Interviewer: How does a small protein grip a site that combines a strand's backbone hydrogen-bonding groups, side chains of both charges and a partly hydrophobic helix face? That is the problem posed by bis(5'-nucleosyl)-tetraphosphatase [asymmetrical] from Endomicrobiia.

The target sequence is: MLKEFSCGAVVYKVESGQPVFLLVFSKRNGNWGFPKGHIESGETEKSAAKREIFEETGISEIEFVGNFRAEDTYIISGALKETKDKPVEKHSVYFLAKALIETEKYDVNEISEVAWFNKADAKNKLSFENQKKMLELANEAIIKTEGI

The starting 65-residue minibinder is: LFVEVGGNAFIILFEYLKIPGVARSIYERIRAYAEAQRIPLDEDDPNIKELKGYVEAEEEAEEEQ

Predicted structure:
Amino acid sequence: MLKEFSCGAVVYKVESGQPVFLLVFSKRNGNWGFPKGHIESGETEKSAAKREIFEETGISEIEFVGNFRAEDTYIISGALKETKDKPVEKHSVYFLAKALIETEKYDVNEISEVAWFNKADAKNKLSFENQKKMLELANEAIIKTEGI
Amino acid sequence: LFVEVGGNAFIILFEYLKIPGVARSIYERIRAYAEAQRIPLDEDDPNIKELKGYVEAEEEAEEEQ
Repeated sequence: MLKEFSCGAVVYKVESGQPVFLLVFSKRNGNWGFPKGHIESGETEKSAAKREIFEETGISEIEFVGNFRAEDTYIISGALKETKDKPVEKHSVYFLAKALIETEKYDVNEISEVAWFNKADAKNKLSFENQKKMLELANEAIIKTEGI
Repeated sequence: LFVEVGGNAFIILFEYLKIPGVARSIYERIRAYAEAQRIPLDEDDPNIKELKGYVEAEEEAEEEQ
């Protein structure tokens, strides 16, 4: 089976002593998710994640926190030229990124919506159980790192 | 399915483990990560045992063909 690799992050900030999470709505797929995208030639996992966060959300001022690294695996129809319309095993690696400074600039023609949600609302917005598990792992790491 | 090795989490839904080759691919990926980190894989971990069960069942089916 063909394989695809993506990197992204669970992006968060702390508001009123609680974590809030940044989700991106994909107009193409009709669902909410974490910012991520395919790794480009010559990139490290973190450089890809940082680039994709900026491209999808306009946020460039982030800090990768802890040694948090988690990956999920799922089977989808391929999205690359070489894999299009074929079953692929997709591996997505996620880091944990604290937003330091928000920007309001993003390309609305490519991304339908970017928004912050508390944990409960983020869990409800995420359609897939492995995304919900990823959110729980990230929330646990944030609480530990931030002391909340 | 959830497996953690050296602080790295591996997440996969059980429905995907039934697809030919997926359990083997995930097991190999976990083993490669453990080897690169020089961390012995916990063969008594119930999730590792379950994953290996899928791999072994698939190998038996291949031998019968």

Designer: The binder's second strand pairs with the target's strand from Arg69 to Thr73, and its helices contact the neighbouring surface. All structures and binding changes here are computed predictions, not measurements.

Interviewer: What happens with F2L and S25H in the binder?

Designer: Predicted binding is greatly reduced. Binder Phe2 rests against target Lys133 and Leu137, while Ser25, in the binder's second helix, hydrogen-bonds to target Lys3 and Glu89. Leucine offers less surface and histidine may be too bulky for serine's place, but the mutant has no reliable pose to confirm either idea.

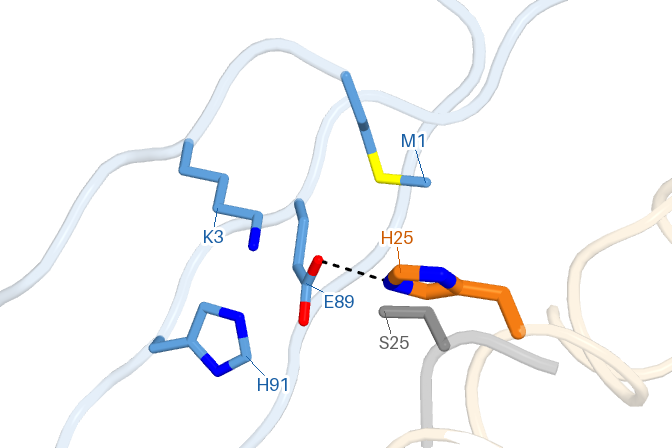
Binder edit S25H, with the old side chain gray, the new one orange, and target Met1, Lys3, Glu89 and His91 blue. Here and below, any dashes link polar atoms that lie close in one sampled model; a bond that most other predictions lack is treated as absent in the text.

Interviewer: And F10Y with V22Q?

Designer: That pair is predicted to be very harmful. Phe10, on the binder's pairing strand, lies against target Glu71, and Val22, in its second helix, grazes target Ile75 and Glu89. Both edits add polar groups, which are costly to bury without partners, although their new positions are uncertain.

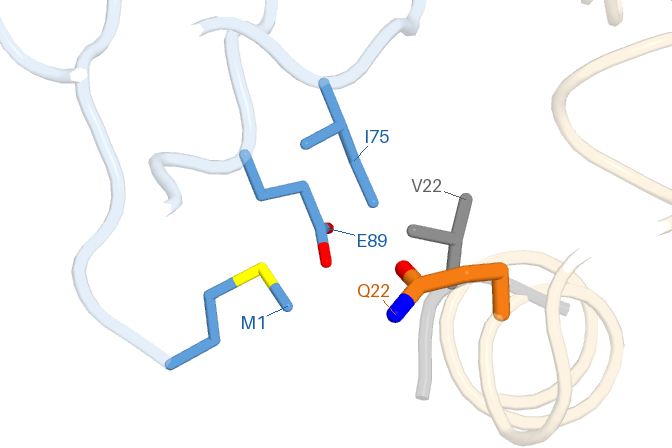
Binder edit V22Q beside target Met1, Ile75 and Glu89.

Interviewer: What about I11Y and Y16M?

Designer: Predicted binding is sharply reduced. Binder Ile11 nestles among target Asp72, Asn130, Lys133, Met134 and Leu137, and Tyr16, in the binder's first helix, meets target Tyr74 and Ile75. The mutant cannot be placed with confidence. Perhaps the new hydroxyl at position 11 suits that partly hydrophobic pocket poorly.

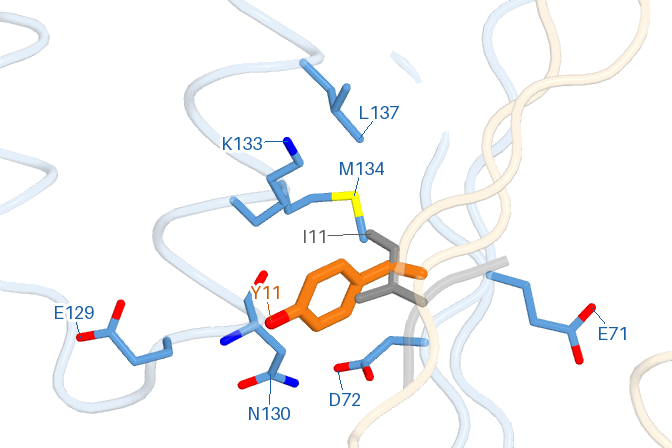
Binder edit I11Y among target Asp72, Asn130, Lys133, Met134 and Leu137.

Interviewer: How does F10L fare with V22Q?

Designer: It is predicted to be very harmful, with no dependable pose. Leucine removes the binder's aromatic ring beside target Glu71. Both mutants containing V22Q fare badly, which casts suspicion on glutamine, but both also alter binder Phe10.

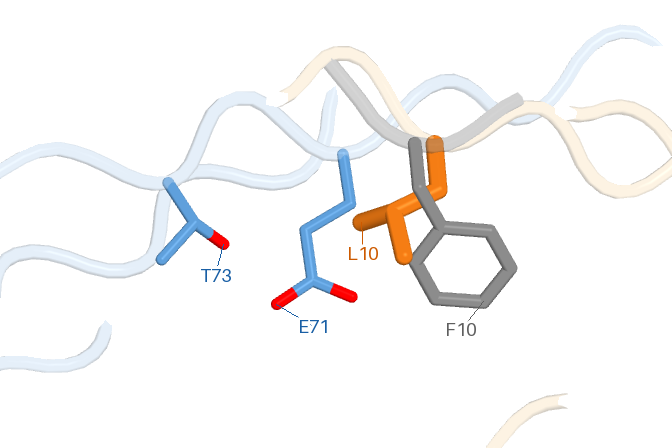
Binder edit F10L beside target Glu71 and Thr73.

Interviewer: Suppose the edits are I11R and R29H?

Designer: Predicted binding is greatly reduced. Arg29, in the binder's second helix, forms a salt bridge with target Glu71 and leans on target Phe5 and His91. Histidine is shorter and mostly neutral, so it probably loses that bridge, while I11R would bring a positive charge near target Lys133. The mutant's actual contacts are unresolved.

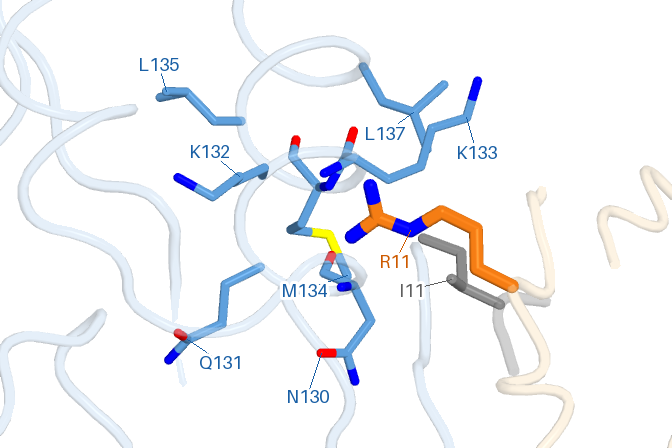
Binder edit I11R, laid onto the parent's pose, near target Asn130, Lys133, Met134 and Leu137.

Interviewer: What do A9P and R29K do?

Designer: They are predicted to be harmful, though less severely. Binder Ala9 touches target Ala70 and makes backbone hydrogen bonds with target Arg69 and Glu71. Proline lacks the amide hydrogen used in strand pairing, and lysine keeps arginine's charge without its flat end. Either could matter, and no trustworthy pose separates them.

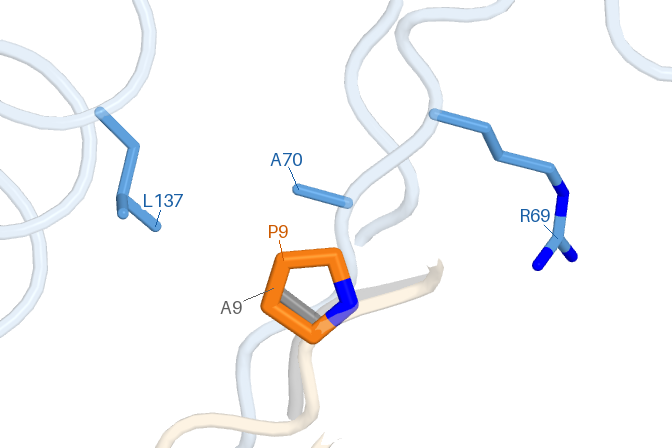
Binder edit A9P beside target Arg69, Ala70 and Leu137.

Interviewer: And N8T with Y16D?

Designer: Predicted binding is improved. Binder Thr8 keeps asparagine's hydrogen bond and packing with target Arg69. Binder Asp16 still touches target Tyr74 and Ile75 and adds a hydrogen bond to the latter's backbone, although binder Ile12 loses its packing against target Thr73. The new bond may help, as may threonine's preference for strands. This mutant replaces the starting design as the parent sequence.

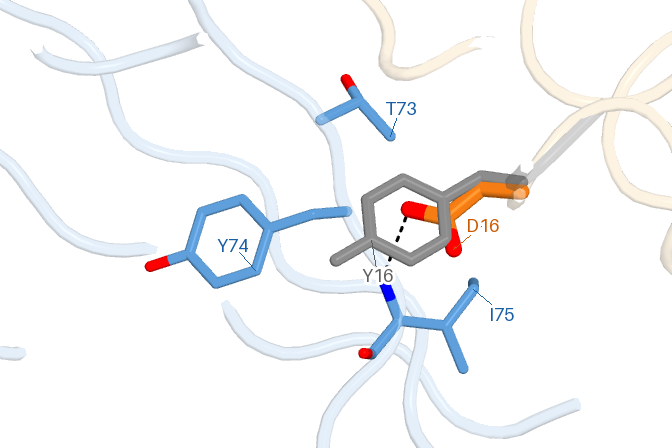
Binder edit Y16D beside target Thr73, Tyr74 and Ile75.

Interviewer: What comes of G7Y and R29K?

Designer: They are predicted to be very harmful. Gly7, in a binder loop, only brushes target Asn67 and Arg69, but may allow a turn that tyrosine resists. In this parent, binder Arg29 also hydrogen-bonds to target His91, which lysine might not manage alongside the salt bridge. Without a reliable pose, both explanations are tentative.

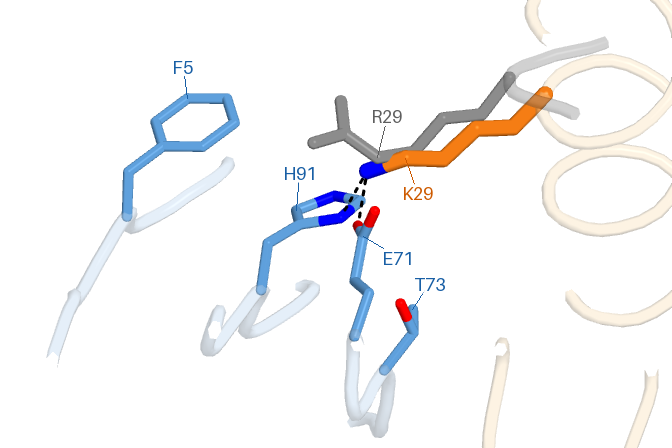
Binder edit R29K near target Phe5, Glu71, Thr73 and His91.

Interviewer: How about T8V and L13I?

Designer: Predicted binding is greatly reduced, and the mutant's placement is uncertain. Valine resembles binder Thr8 in shape but has no hydroxyl to offer target Arg69. Binder Leu13 sits in a loop against target Asn130, where isoleucine's branching near the backbone could fit poorly.

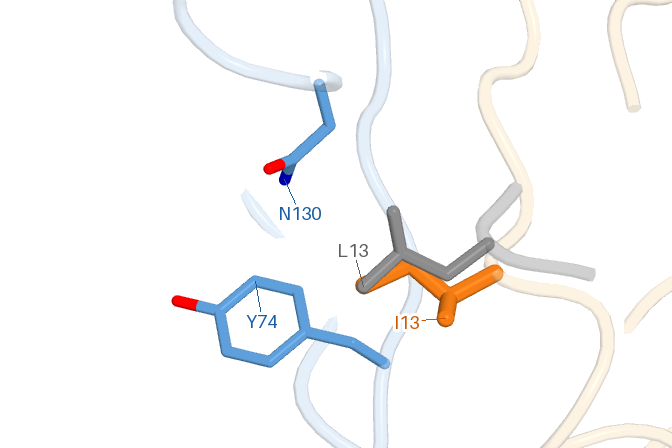
Binder edit L13I near target Tyr74 and Asn130.

Interviewer: What about A9N with F10Y?

Designer: The pair is predicted to be harmless, with no clear gain, so the parent sequence stays. Binder Asn9 keeps its backbone pairing and touches target Leu137 instead of Ala70, while binder Tyr10 still lies against target Glu71. Binder Leu13 gains contact with target Glu129 and Lys133, and binder Tyr33 with target Arg69. That may offset the hydrogen bonds lost from binder Ile11 to target Thr73 and from binder Asp16 to target Ile75. Tolerance of F10Y here adds suspicion to V22Q.

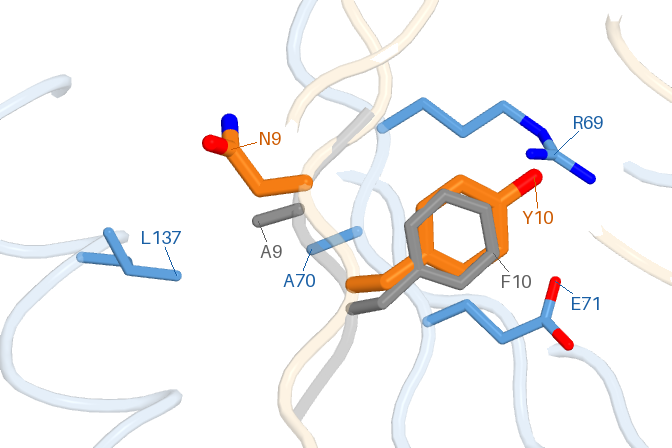
Binder edits A9N and F10Y beside target Arg69, Ala70, Glu71 and Leu137.

Interviewer: And F2W with I11H?

Designer: Predicted binding is sharply reduced. Binder Trp2 adds contact with target Asn130. Binder His11 keeps the strand pairing and hydrogen-bonds to target Asp72, but gives up isoleucine's packing against target Lys133, Met134 and Leu137. Binder Ile12 regains target Thr73, while binder Leu13 loses target Asn130. A new polar bond seems a poor trade for filling the pocket, though tryptophan may share the blame.

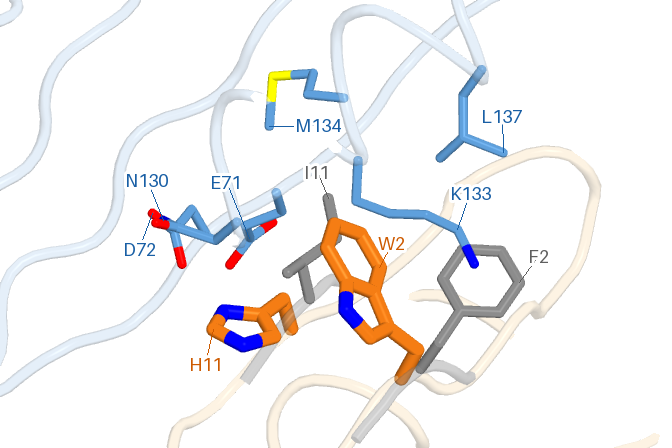
Binder edits I11H and F2W among target Asp72, Asn130, Lys133, Met134 and Leu137.

Interviewer: What happens with F10L and I11L?

Designer: They are predicted to be very harmful, leaving no convincing pose. Both binder positions stay hydrophobic, so greasiness alone appears insufficient. Leucine may have an unsuitable shape beside target Glu71 or Met134, and it favors strands less than either original residue.

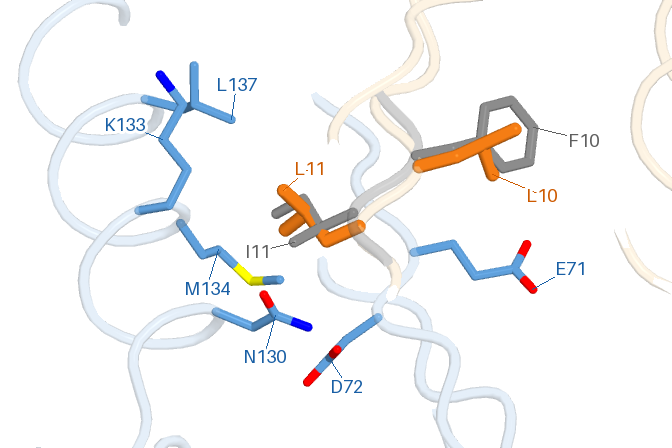
Binder edits I11L and F10L near target Glu71, Asp72, Met134 and Leu137.

Interviewer: How do I11F and L13R fare?

Designer: They are predicted to be helpful, and both enter the parent sequence. Binder Phe11 keeps isoleucine's backbone bonds and pocket contacts and also reaches target Ala70. Binder Arg13 lies against target Tyr74, whereas leucine met target Asn130, and binder Phe2 loses contact with target Lys133. The ring may fill the pocket better, and arginine often pairs well with aromatic rings, but their contributions cannot be separated.

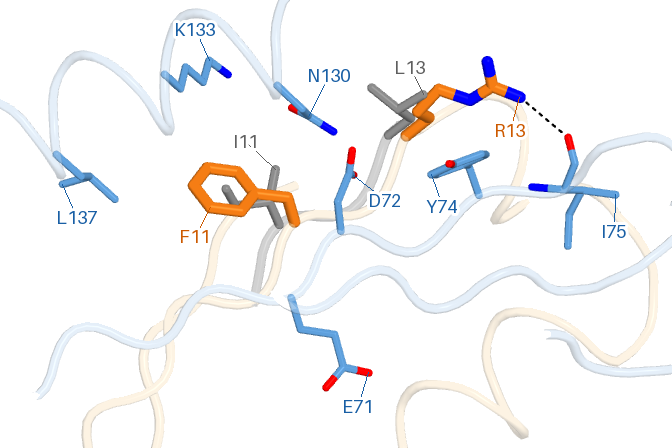
Binder edits I11F and L13R among target Asp72, Tyr74, Asn130, Lys133 and Leu137.

Interviewer: What about F2L with I12M?

Designer: Predicted binding is improved. Binder position 2 only skims target Leu137, with either side chain. Binder Ile12 has just glancing contact with target Thr73 and Asn130, whereas Met12 makes a backbone hydrogen bond to that asparagine. Methionine may let the strand's end settle differently, though its effect is not isolated. Both edits are carried forward.

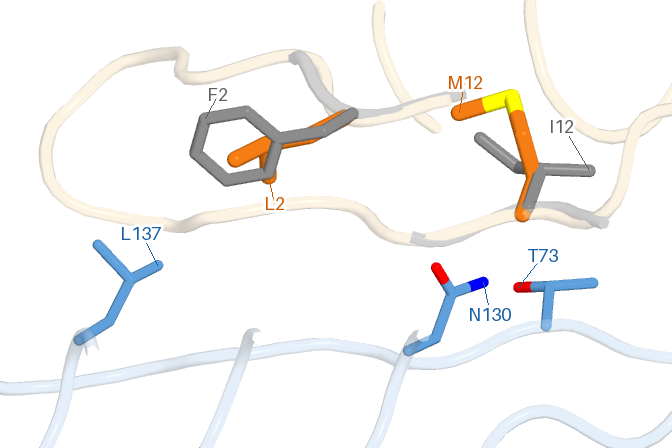
Binder edits I12M and F2L near target Thr73, Asn130 and Leu137.

Interviewer: And M12Q with R29L?

Designer: That mutant's predicted binding is greatly reduced. Binder Gln12 loses the bond to target Asn130. Binder Leu29 hardly reaches the target, giving up the salt bridge to Glu71, the hydrogen bond to His91 and the packing against Phe5. Binder Arg13 gains contact with target Phe128 but loses a hydrogen bond the parent makes to the backbone of target Ile75. These losses apparently outweigh any relief from removing a positive charge near target Arg69.

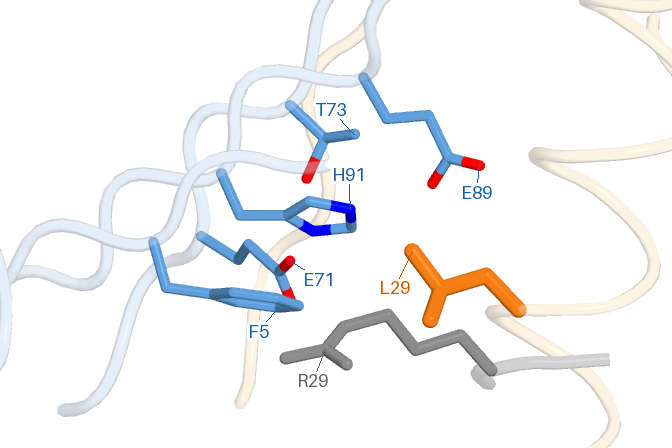
Binder edit R29L near target Phe5, Glu71, Thr73, Glu89 and His91.

Interviewer: What do A9N and F10L do together?

Designer: They are predicted to be very harmful. Binder Asn9 again keeps its pairing and trades target Ala70 for Leu137, and binder Leu10 still touches target Glu71. However, binder Phe11 loses its packing against target Ala70, as does binder Arg29 against target Glu71. Since A9N is tolerated alongside F10Y, a ring at position 10 may support its neighbours, though the parent sequence differs here.

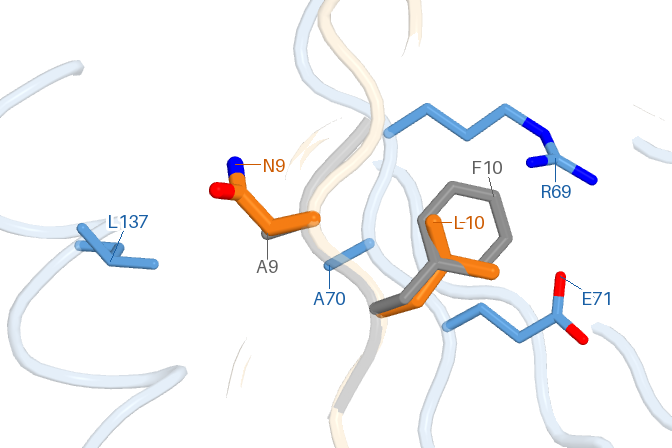
Binder edits A9N and F10L beside target Arg69, Ala70, Glu71 and Leu137.

Interviewer: And F10L with V22L?

Designer: Predicted binding is sharply reduced. Binder Val22 now sits against target Ile75, where a larger leucine might crowd it, and the binder's ring beside target Glu71 is again missing. No reliable pose shows which matters more.

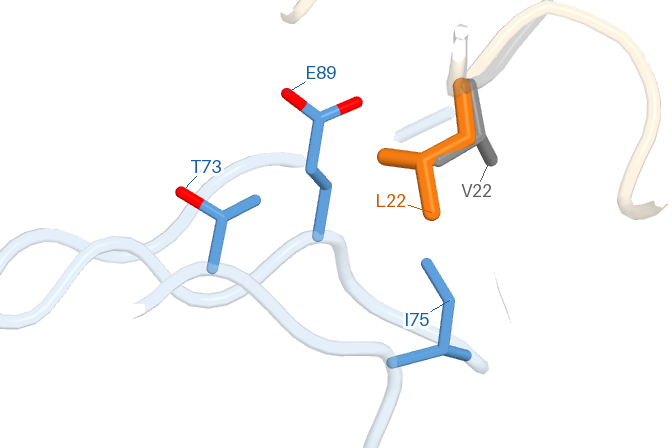
Binder edit V22L beside target Thr73, Ile75 and Glu89.

Interviewer: Which design comes out best overall?

Designer: The one carrying F2L, N8T, I11F, I12M, L13R and Y16D. Its predicted binding is greatly improved over the start, and its interface is modelled with confidence.

Its sequence is: LLVEVGGTAFFMRFEDLKIPGVARSIYERIRAYAEAQRIPLDEDDPNIKELKGYVEAEEEAEEEQ

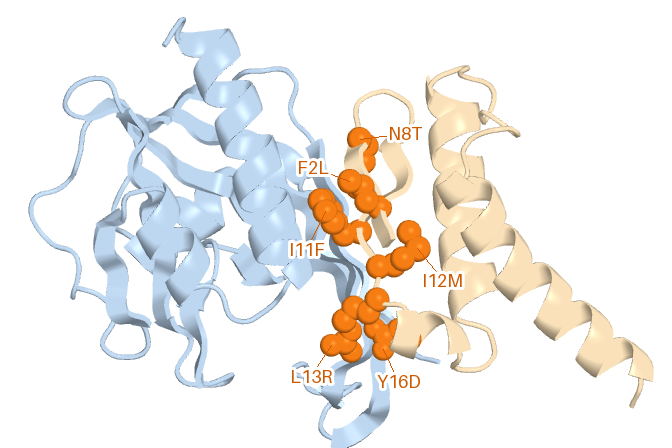
The whole final complex, with the target pale blue, the binder pale orange and the side chains that differ from the start as orange spheres.

Interviewer: So what does this target want from a binder?

Designer: The predictions favor a strand paired with target Arg69, Glu71 and Thr73. Because the edits come in pairs, individual preferences are inferences. Along that binder strand, they point to a hydrogen-bonding threonine at 8, alanine with its free backbone amide at 9, an aromatic ring at 10, phenylalanine at 11 against target Met134 and Leu137, and methionine at 12 near target Asn130.

Beyond the strand, they favor binder Arg13 and Asp16 engaging target Tyr74 and the backbone of Ile75, with binder Ile19, Val22 and Ile26 providing hydrophobic cover for target Ile75 and Thr73. Binder Ser25 supplies a small polar group for target Lys3 and Glu89, and binder Arg29 has the reach and charge for target Glu71 and His91.

The predictions argue against proline in the pairing strand, valine at binder position 8, leucine at 10, polar or charged groups at 11, larger side chains at 22, and replacing the arginine at 29.